# Side-chain replacements in a nanobody directed at ClpS

The target was the ATP-dependent Clp protease adapter protein ClpS from Umboniibacter.

Target sequence: MSDELIHFDGSTATLADKPALKKPPMYQVVMHNDDYTPMDFVVDVLMQIFFLDEAAATSVMMAVHQKGKGVAGIYPKDIAETKTMIVNQVAQEHEHPLKCDCEALPDDE

Starting nanobody, numbered sequentially along the chain: QVQLVESGGGLVQAGGSLRLSCAASGFTFPIIFAAWYRQAPGKEREWVAAILVESGSTKYADSVKGRFTISRDNAKNTVYLQMNSLKPEDTAVYYCYVNSKGDYWGQGTQVTVSA

A model of the two together, with the target as the first chain:
């Protein structure tokens, strides 16, 4: 009797309780430039919320300054929206105008 | 080995309370922030609550404000969701998410609220 199971990642899987997997749509969290939010605050947010090291966080902060926006990270929709909301709330609590939003990646499947 | 273990789910009558726990073990780096998500049958997973672990700053979805409270115990690497005044529409699988040098998800715990 031949096996009819489809393997992904090199292990046996069953379909009994779950629909077939699709790659979830990915979203990038975009941080926008303003003239008032301190550089150290932006770097701290990128390190703490997006888990960038200091060099990477500084590079994103520089991209925000030079290009008007920078990508803080790429996540499935629910995570991207959550990180966006947390950044915007934390910035408001510290009286900074820093804003993020998130947007779907084009055909990066 | 890194593990996230959710507990505290179950069957409860409307108006009741449950407390979910998400115990993190095997992490070598601090948990930076944590969140709870939920997914009802046939619906997309939705965010419920989040906490910045170091500062304690919290945020909630509008549908749960005033009823749910997220908290943490940093000494135990555990995050909690206190759910009060539960409604049938709160029925879902609840997932713990943490950020600790990566994005980590628990396997989920079922919460069922009967009328």

All structures and changes in binding described here were computed from predicted interfaces, and none was measured.

## The CDR3 loop

The first design combined N99T, S100R and G102Y in the binder's CDR3. Asn99 had rested against target Phe51, Gly102 had grazed the same ring, and Ser100 had made no lasting contact. The predicted effect on binding was an impairment. The nanobody could no longer be placed reliably on ClpS. Larger side chains may have crowded the loop, but no single replacement could be blamed.

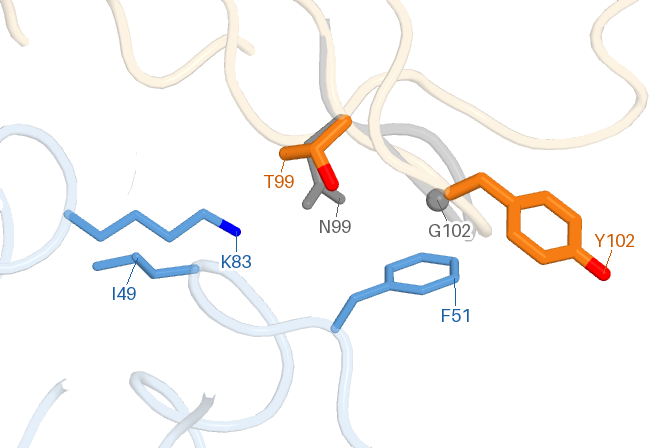
N99T and G102Y, overlaid on the parent pose near target Ile49, Phe51 and Lys83, with old side chains in gray, new ones in orange and target residues in blue. The close-ups each come from a single predicted structure, whose polar contacts are dashed; some don't hold up in repeat predictions, and the text doesn't count them.

Y97W enlarged a CDR3 side chain that had lightly touched target Ile79 and Lys83. This binder was predicted to bind more weakly than the parent sequence, still the starting nanobody. Its position on the target became uncertain, perhaps because the broad indole ring did not fit the space that tyrosine had occupied.

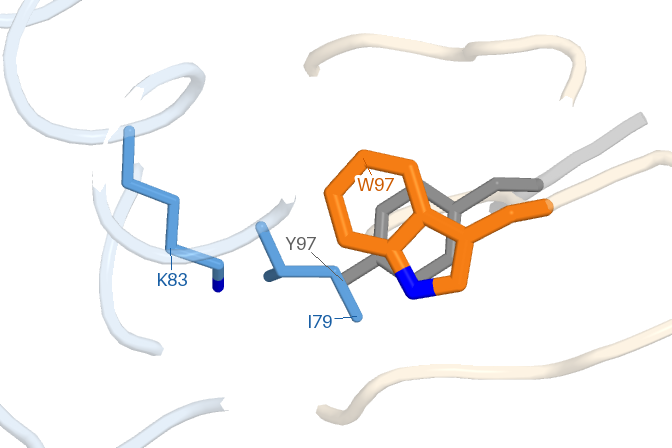
Y97W beside target Ile79 and Lys83.

K101Y exchanged a CDR3 lysine that had only brushed target Phe51. The binder carrying it far outperformed the parent sequence in predicted binding and became the new parent. Tyr101 lay against target Gln48, while binder Tyr37 lost its hydrogen bond to the backbone of target Asp78. A largely nonpolar ring probably covered this surface better than a flexible, charged chain had.

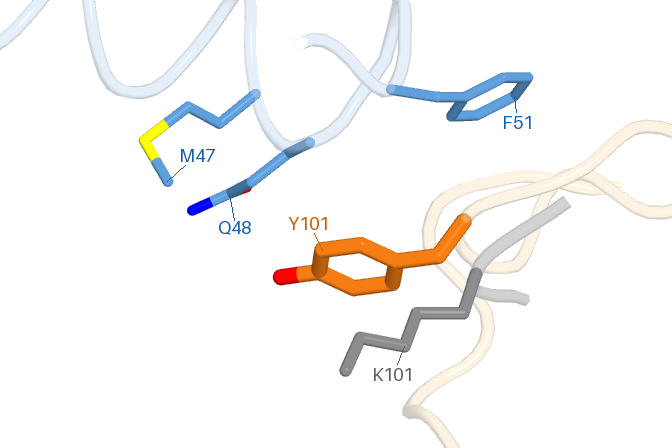
K101Y near target Met47, Gln48 and Phe51, with the earlier binder overlaid on the new pose.

## Polar and aromatic contacts across the three loops

In CDR2, S57K removed a serine that had formed a hydrogen bond with target Glu93. The computed result was an impairment. Lys57 settled against target Gln89 instead, and binder Asn99 lost contact with target Phe51. Although lysine might seem a natural partner for glutamate, no salt bridge appeared, which suggested that the short hydroxyl was better placed to reach Glu93.

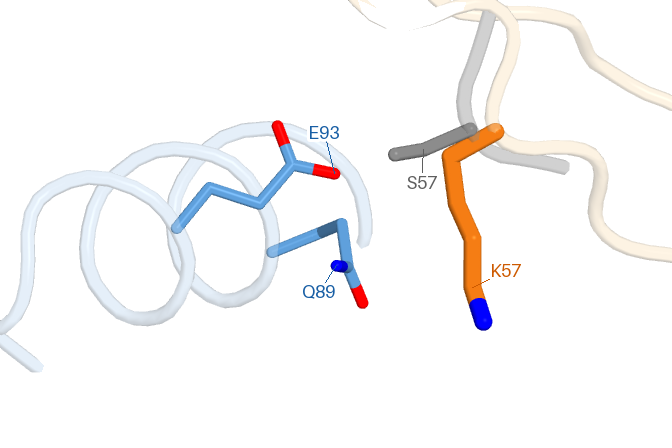
S57K beside target Gln89 and Glu93.

Y101F took the hydroxyl off the CDR3 ring that rested on target Gln48. This design was expected to bind more weakly than the parent sequence. Phe101 still met Gln48, so the contacts did not explain the difference, and Tyr101 was retained.

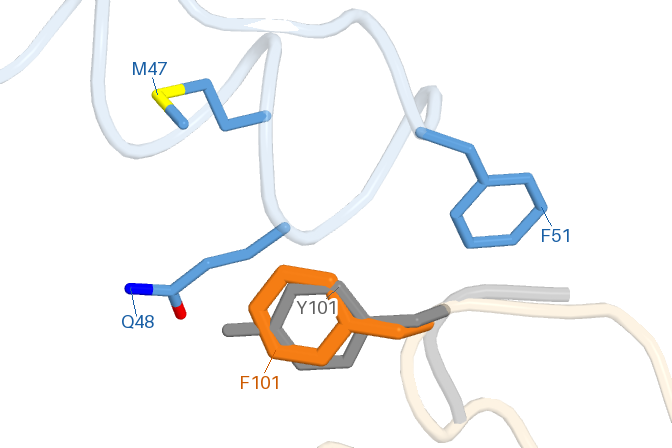
Y101F near target Met47, Gln48 and Phe51.

G102K added a long, charged side chain where the CDR3 glycine had skimmed target Phe51. The resulting binder roughly matched the parent sequence in modelled binding, and the replacement was not adopted. Lys102 touched Phe51 just as lightly, so the position apparently had room for lysine but offered it no useful partner.

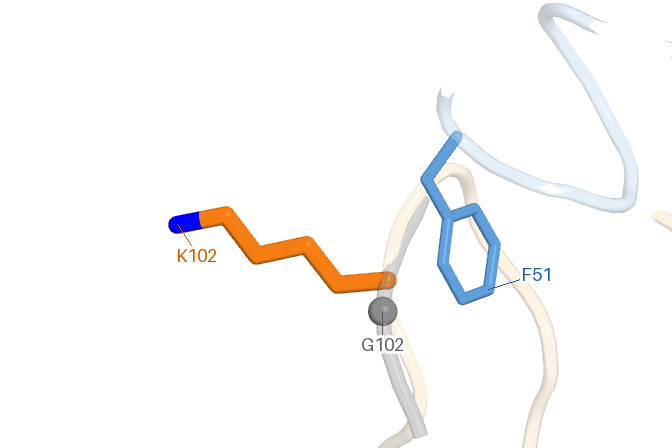
G102K beside target Phe51.

F33E in CDR1 was paired with K59S in CDR2. Binder Phe33 had pressed against target Thr82 and Ile86, and Lys59 had lain along target Met85 and Gln89, all on one helix. The prediction was a severe impairment. No dependable arrangement of the complex emerged. Burying a carboxylate beside isoleucine is generally costly, and serine lacks the reach of lysine, so either replacement could have been responsible.

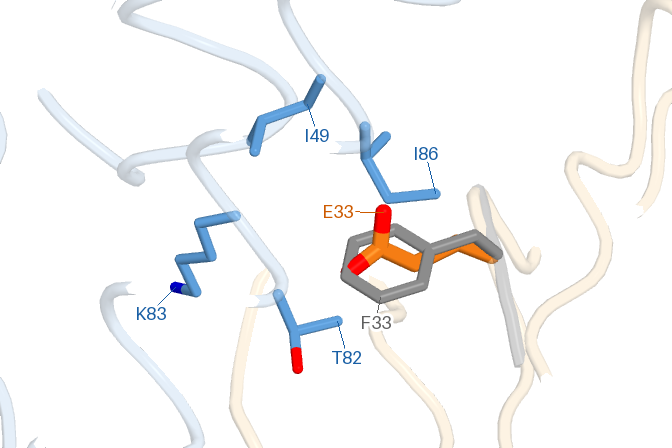
F33E, overlaid on the parent pose near target Ile49, Thr82, Lys83 and Ile86.

D103G removed a CDR3 aspartate that had formed a salt bridge with target Lys83 and leaned on target Phe51. This binder was computed to bind far more weakly than the parent sequence. It had no well-defined pose. Loss of the charge pair was the likely cause, although glycine could also have loosened the loop.

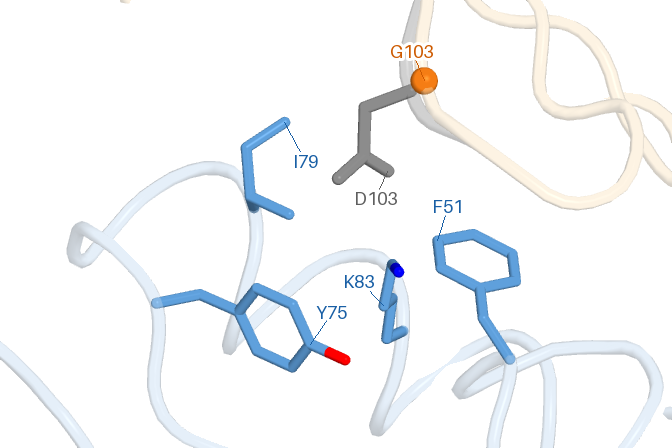
D103G, overlaid on the parent pose near target Phe51, Tyr75, Ile79 and Lys83.

## CDR2 and the target helix

L52F in CDR2 was combined with Y101M in CDR3. Binder Leu52 had covered target Ile86, Gln89 and Val90, while Tyr101 had contacted target Gln48. The design outperformed the parent sequence in predicted binding, and both replacements were carried forward. Phe52 met target Met85, Ile86 and Gln89, and Met101 kept the contact with Gln48. Binder Phe33 also reached Met85 and binder Ser55 came against target Glu93, although binder Asn99 lost a hydrogen bond to the backbone of target Ile49. Broader coverage of the helix may have helped, but the two contributions could not be separated.

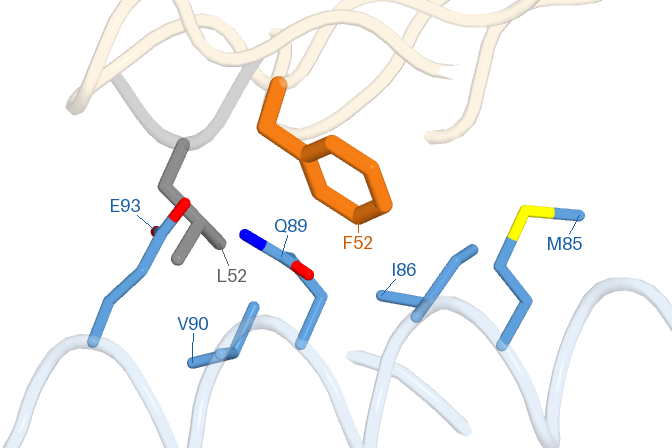
L52F beside target Met85, Ile86, Gln89, Val90 and Glu93.

S55R and K59L were both made in CDR2, where Ser55 had been hydrogen-bonded to target Glu93 and Lys59 had rested along target Met85 and Gln89. The modelled effect was a large impairment. The binder's placement became unreliable. Arginine may have been too long to reproduce the serine's bond, or branched leucine may have fitted the helix poorly.

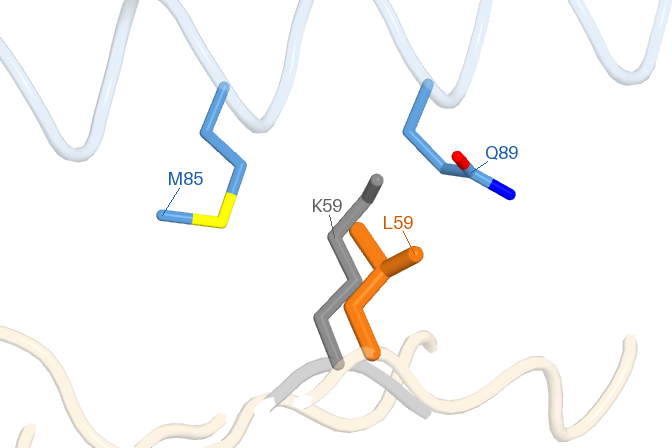
K59L beside target Met85 and Gln89.

F52R and D103W altered CDR2 and CDR3 together. Binder Phe52 had lain over target Met85, Ile86 and Gln89, and Asp103 had touched target Phe51 while pairing with target Lys83. This binder was predicted to bind much more weakly than the parent sequence. No trustworthy complex was obtained. Since removing Asp103 had already been damaging by itself, the result said little about arginine at position 52.

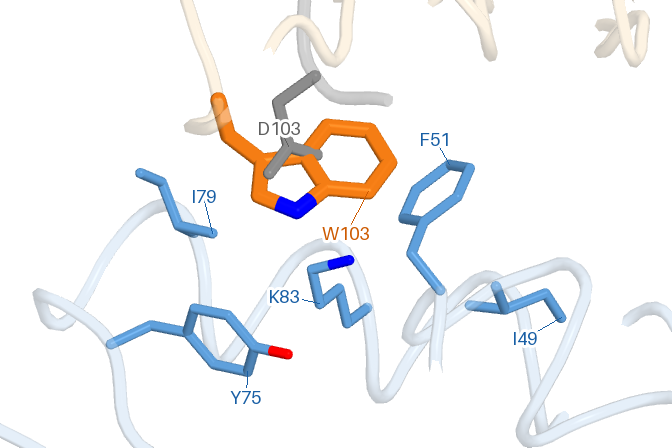
D103W near target Ile49, Phe51, Tyr75, Ile79 and Lys83.

F52I was a lone replacement of the same CDR2 ring over target Met85, Ile86 and Gln89. The binder carrying it far surpassed the parent sequence in computed binding and took its place. Ile52 contacted target Ile86, Gln89 and Val90. Binder Ile32 came against target Ile49, and binder Asn99 regained its hydrogen bond to that residue's backbone. Meanwhile, binder Phe33, Ser55 and Met101 drew back from target Met85, Glu93 and Gln48, respectively. Isoleucine probably suited the nonpolar patch at Ile86 and Val90 and let the other loops settle differently.

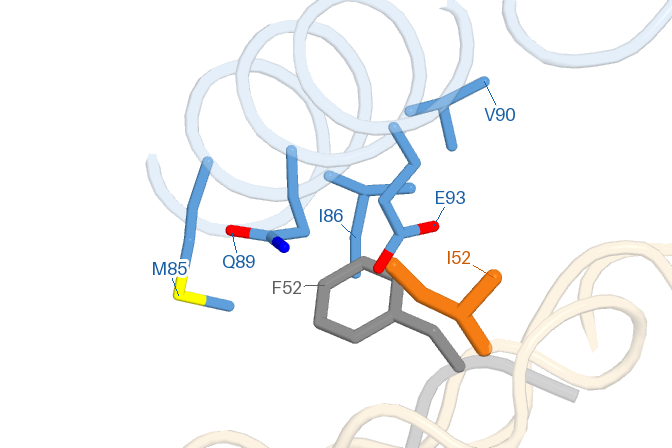
F52I beside target Met85, Ile86, Gln89, Val90 and Glu93.

The next design joined A50P in CDR2 with Y97M and M101Y in CDR3. The old side chains had all made only faint contacts: Ala50 with target Met85 and Ile86, Tyr97 with target Lys83, and Met101 with target Met47, Gln48 and Phe51. The predicted result was an improvement, and all three replacements entered the parent sequence. Pro50 fitted against target Thr82, Met85 and Ile86, Tyr101 lay on target Met47 and Gln48, and Met97 made no persistent contact. In the binder framework, Tyr37 gained packing with target Ile79 and Thr82, and Arg45 with target Asp78, while binder Asn99 left target Phe51. Closer packing plausibly explained the gain, though no replacement could be credited alone.

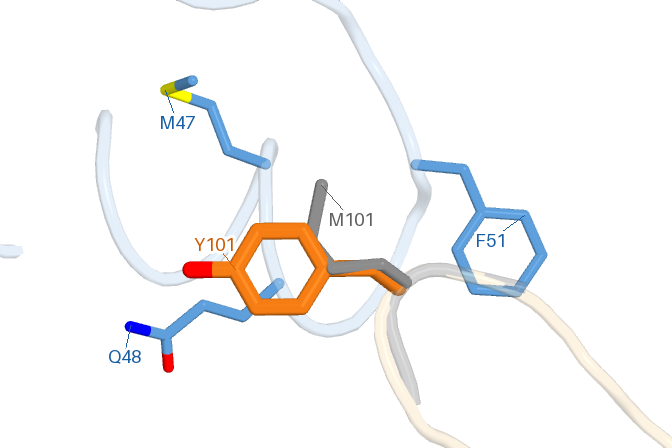
M101Y near target Met47, Gln48 and Phe51, with the earlier binder overlaid on the new pose.

## The loops around target Phe51, Lys83 and Val90

D103Y put an aromatic ring in place of the CDR3 aspartate paired with target Lys83. This design was expected to bind far more weakly than the parent sequence. Its orientation on ClpS could not be established. The neutral tyrosine presumably failed to make up for the lost negative charge.

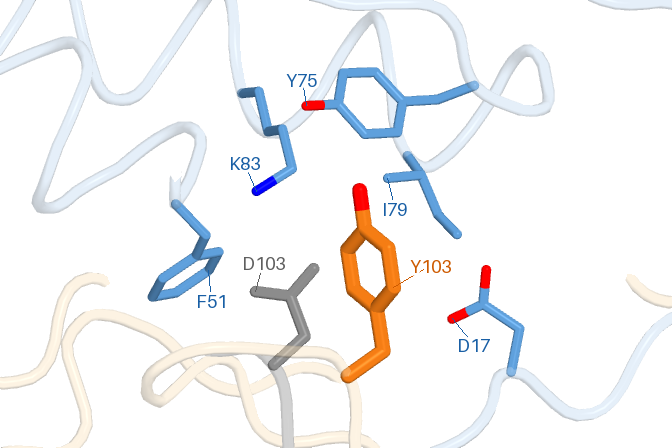
D103Y near target Phe51, Tyr75, Ile79 and Lys83.

Y101L replaced the CDR3 ring lying on target Met47 and Gln48. The binder carrying it about equalled the parent sequence in predicted binding, and Tyr101 stayed. Leu101 only grazed target Met47, Gln48 and Phe51. Binder Asn99 returned to Phe51, but binder Ile32 lost target Gln48 and Ile49, and binder Tyr37 lost target Ile79. The contacts did not explain why binding held up. Neither a ring nor a hydroxyl seemed essential here, despite the earlier decline with phenylalanine.

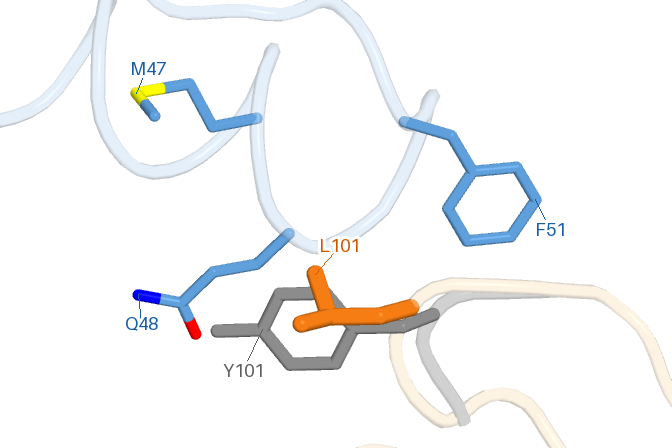
Y101L near target Met47, Gln48 and Phe51.

I32V, S57H and N99Y changed one residue in each of CDR1, CDR2 and CDR3. Ile32 had contacted target Gln48 and Ile49, Ser57 had touched target Gln89 and bonded to target Glu93, and Asn99 had bonded to the backbone of target Ile49. The computed outcome was a marked impairment. The complex no longer took a clear form. Bulky rings may have disrupted the short hydrogen bonds, and valine offered less nonpolar surface, but these effects could not be told apart.

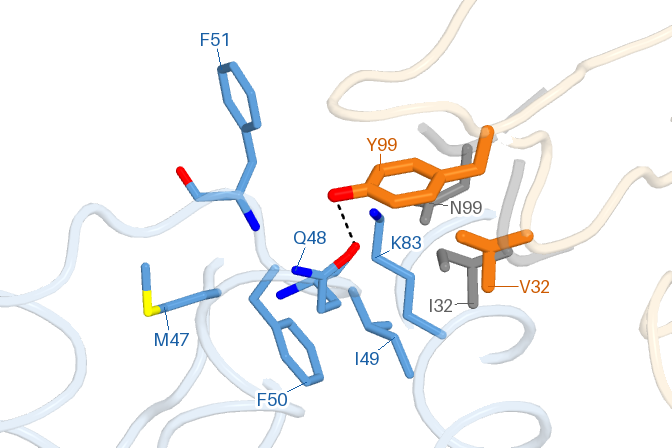
N99Y and I32V near target Met47, Gln48, Ile49, Phe50, Phe51 and Lys83.

D103A reduced the CDR3 partner of target Lys83 to a methyl group. This binder was predicted to bind far more weakly than the parent sequence. Ala103 and binder Asn99 both rested on target Phe51, but the salt bridge was gone and binder Pro50 lost contact with target Ile86. Because alanine adds neither the bulk of tyrosine nor the flexibility of glycine, the missing carboxylate was the most likely common cause of the losses at this position.

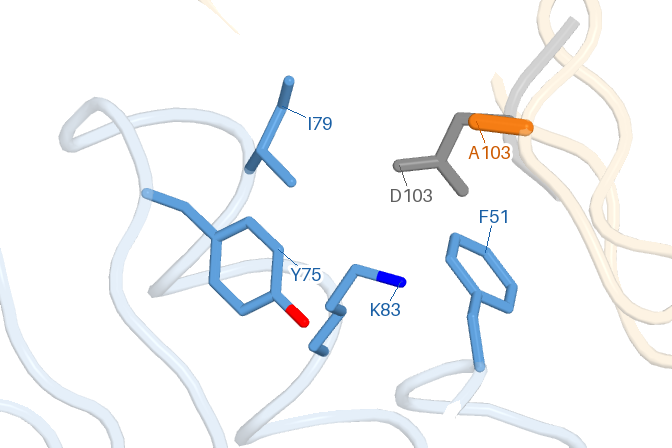
D103A near target Phe51, Tyr75, Ile79 and Lys83.

I52Y exchanged the CDR2 side chain that covered target Ile86, Gln89 and Val90. The design was about level with the parent sequence in modelled binding, so Ile52 was kept. Tyr52 lay further along the helix, against target Val90 and Glu93, and binder Trp47 gained packing with target Glu81. These contacts may have offset those given up, and they suggested that the site could accommodate an aromatic ring.

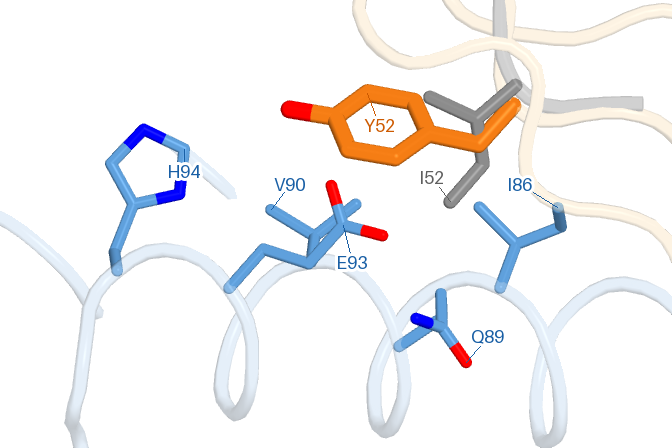
I52Y beside target Ile86, Gln89, Val90, Glu93 and His94.

K59T in CDR2 was combined with D103Y and Y104L in CDR3. Lys59 had touched target Met85, Asp103 had paired with target Lys83, and Tyr104 had made no regular contact. The prediction was a large impairment. The binder shifted on ClpS, with Thr59 still at Met85, Tyr103 against target Tyr75, Pro76 and Ile79, and Leu104 without a stable partner. Binder Ile32, Tyr37 and Trp47 lost their packing with target Ile49, Ile79 and Asp78, respectively. Given the result of D103Y alone, the broken salt bridge was probably enough to account for the decline.

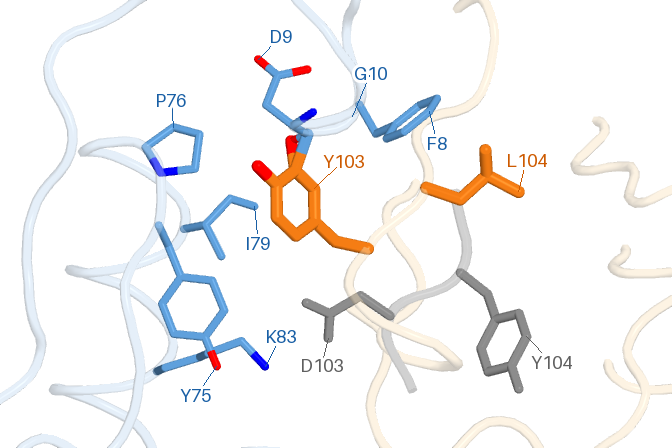
D103Y and Y104L near target Phe8, Tyr75, Pro76, Ile79 and Lys83.

## The complex as a whole

The best design overall was the one that introduced A50P, Y97M and M101Y. It differed from the starting nanobody by A50P, L52I, Y97M and K101Y, was predicted to bind far better, and had a confidently modelled interface.

Final sequence: QVQLVESGGGLVQAGGSLRLSCAASGFTFPIIFAAWYRQAPGKEREWVAPIIVESGSTKYADSVKGRFTISRDNAKNTVYLQMNSLKPEDTAVYYCMVNSYGDYWGQGTQVTVSA

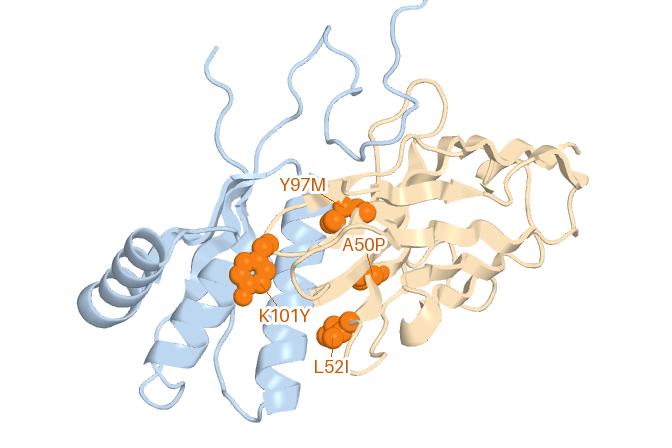
The final complex, with the target in pale blue, the binder in pale orange and side chains that differ from the start as orange spheres.

## What ClpS asks of a binder

The clearest preference in the predictions was for aspartate at binder position 103, opposite target Lys83. Every design that removed it fell sharply in predicted binding, whether the replacement was small or aromatic.

Along the target helix, the predictions favored nonpolar cover for Thr82, Met85, Ile86 and Val90, supplied by binder Phe33, Pro50 and Ile52. Isoleucine clearly surpassed phenylalanine at position 52, although tyrosine was tolerated. Binder Ser55 and Ser57 offered short hydrogen-bond donors to target Glu93, and Lys59 lay against Met85. Framework Tyr37, Arg45, Trp47 and Trp105 covered the region from target Asp78 to Met85, with Arg45 forming a salt bridge to Asp78, but these residues were never varied.

Around target Met47, Gln48 and Ile49, the favored arrangement had binder Ile32 in nonpolar contact, Asn99 bonded to the target backbone and tyrosine at position 101, where leucine served about as well and phenylalanine less well.

The predictions argued against tryptophan at binder position 97 and lysine at 57 or 101. They also disfavored designs that altered Ile32, Phe33, Ser55, Lys59 or Asn99, although those residues were only ever replaced alongside others. Above all, they favored keeping the charge pair with target Lys83 while fitting nonpolar side chains closely to the helix beside it.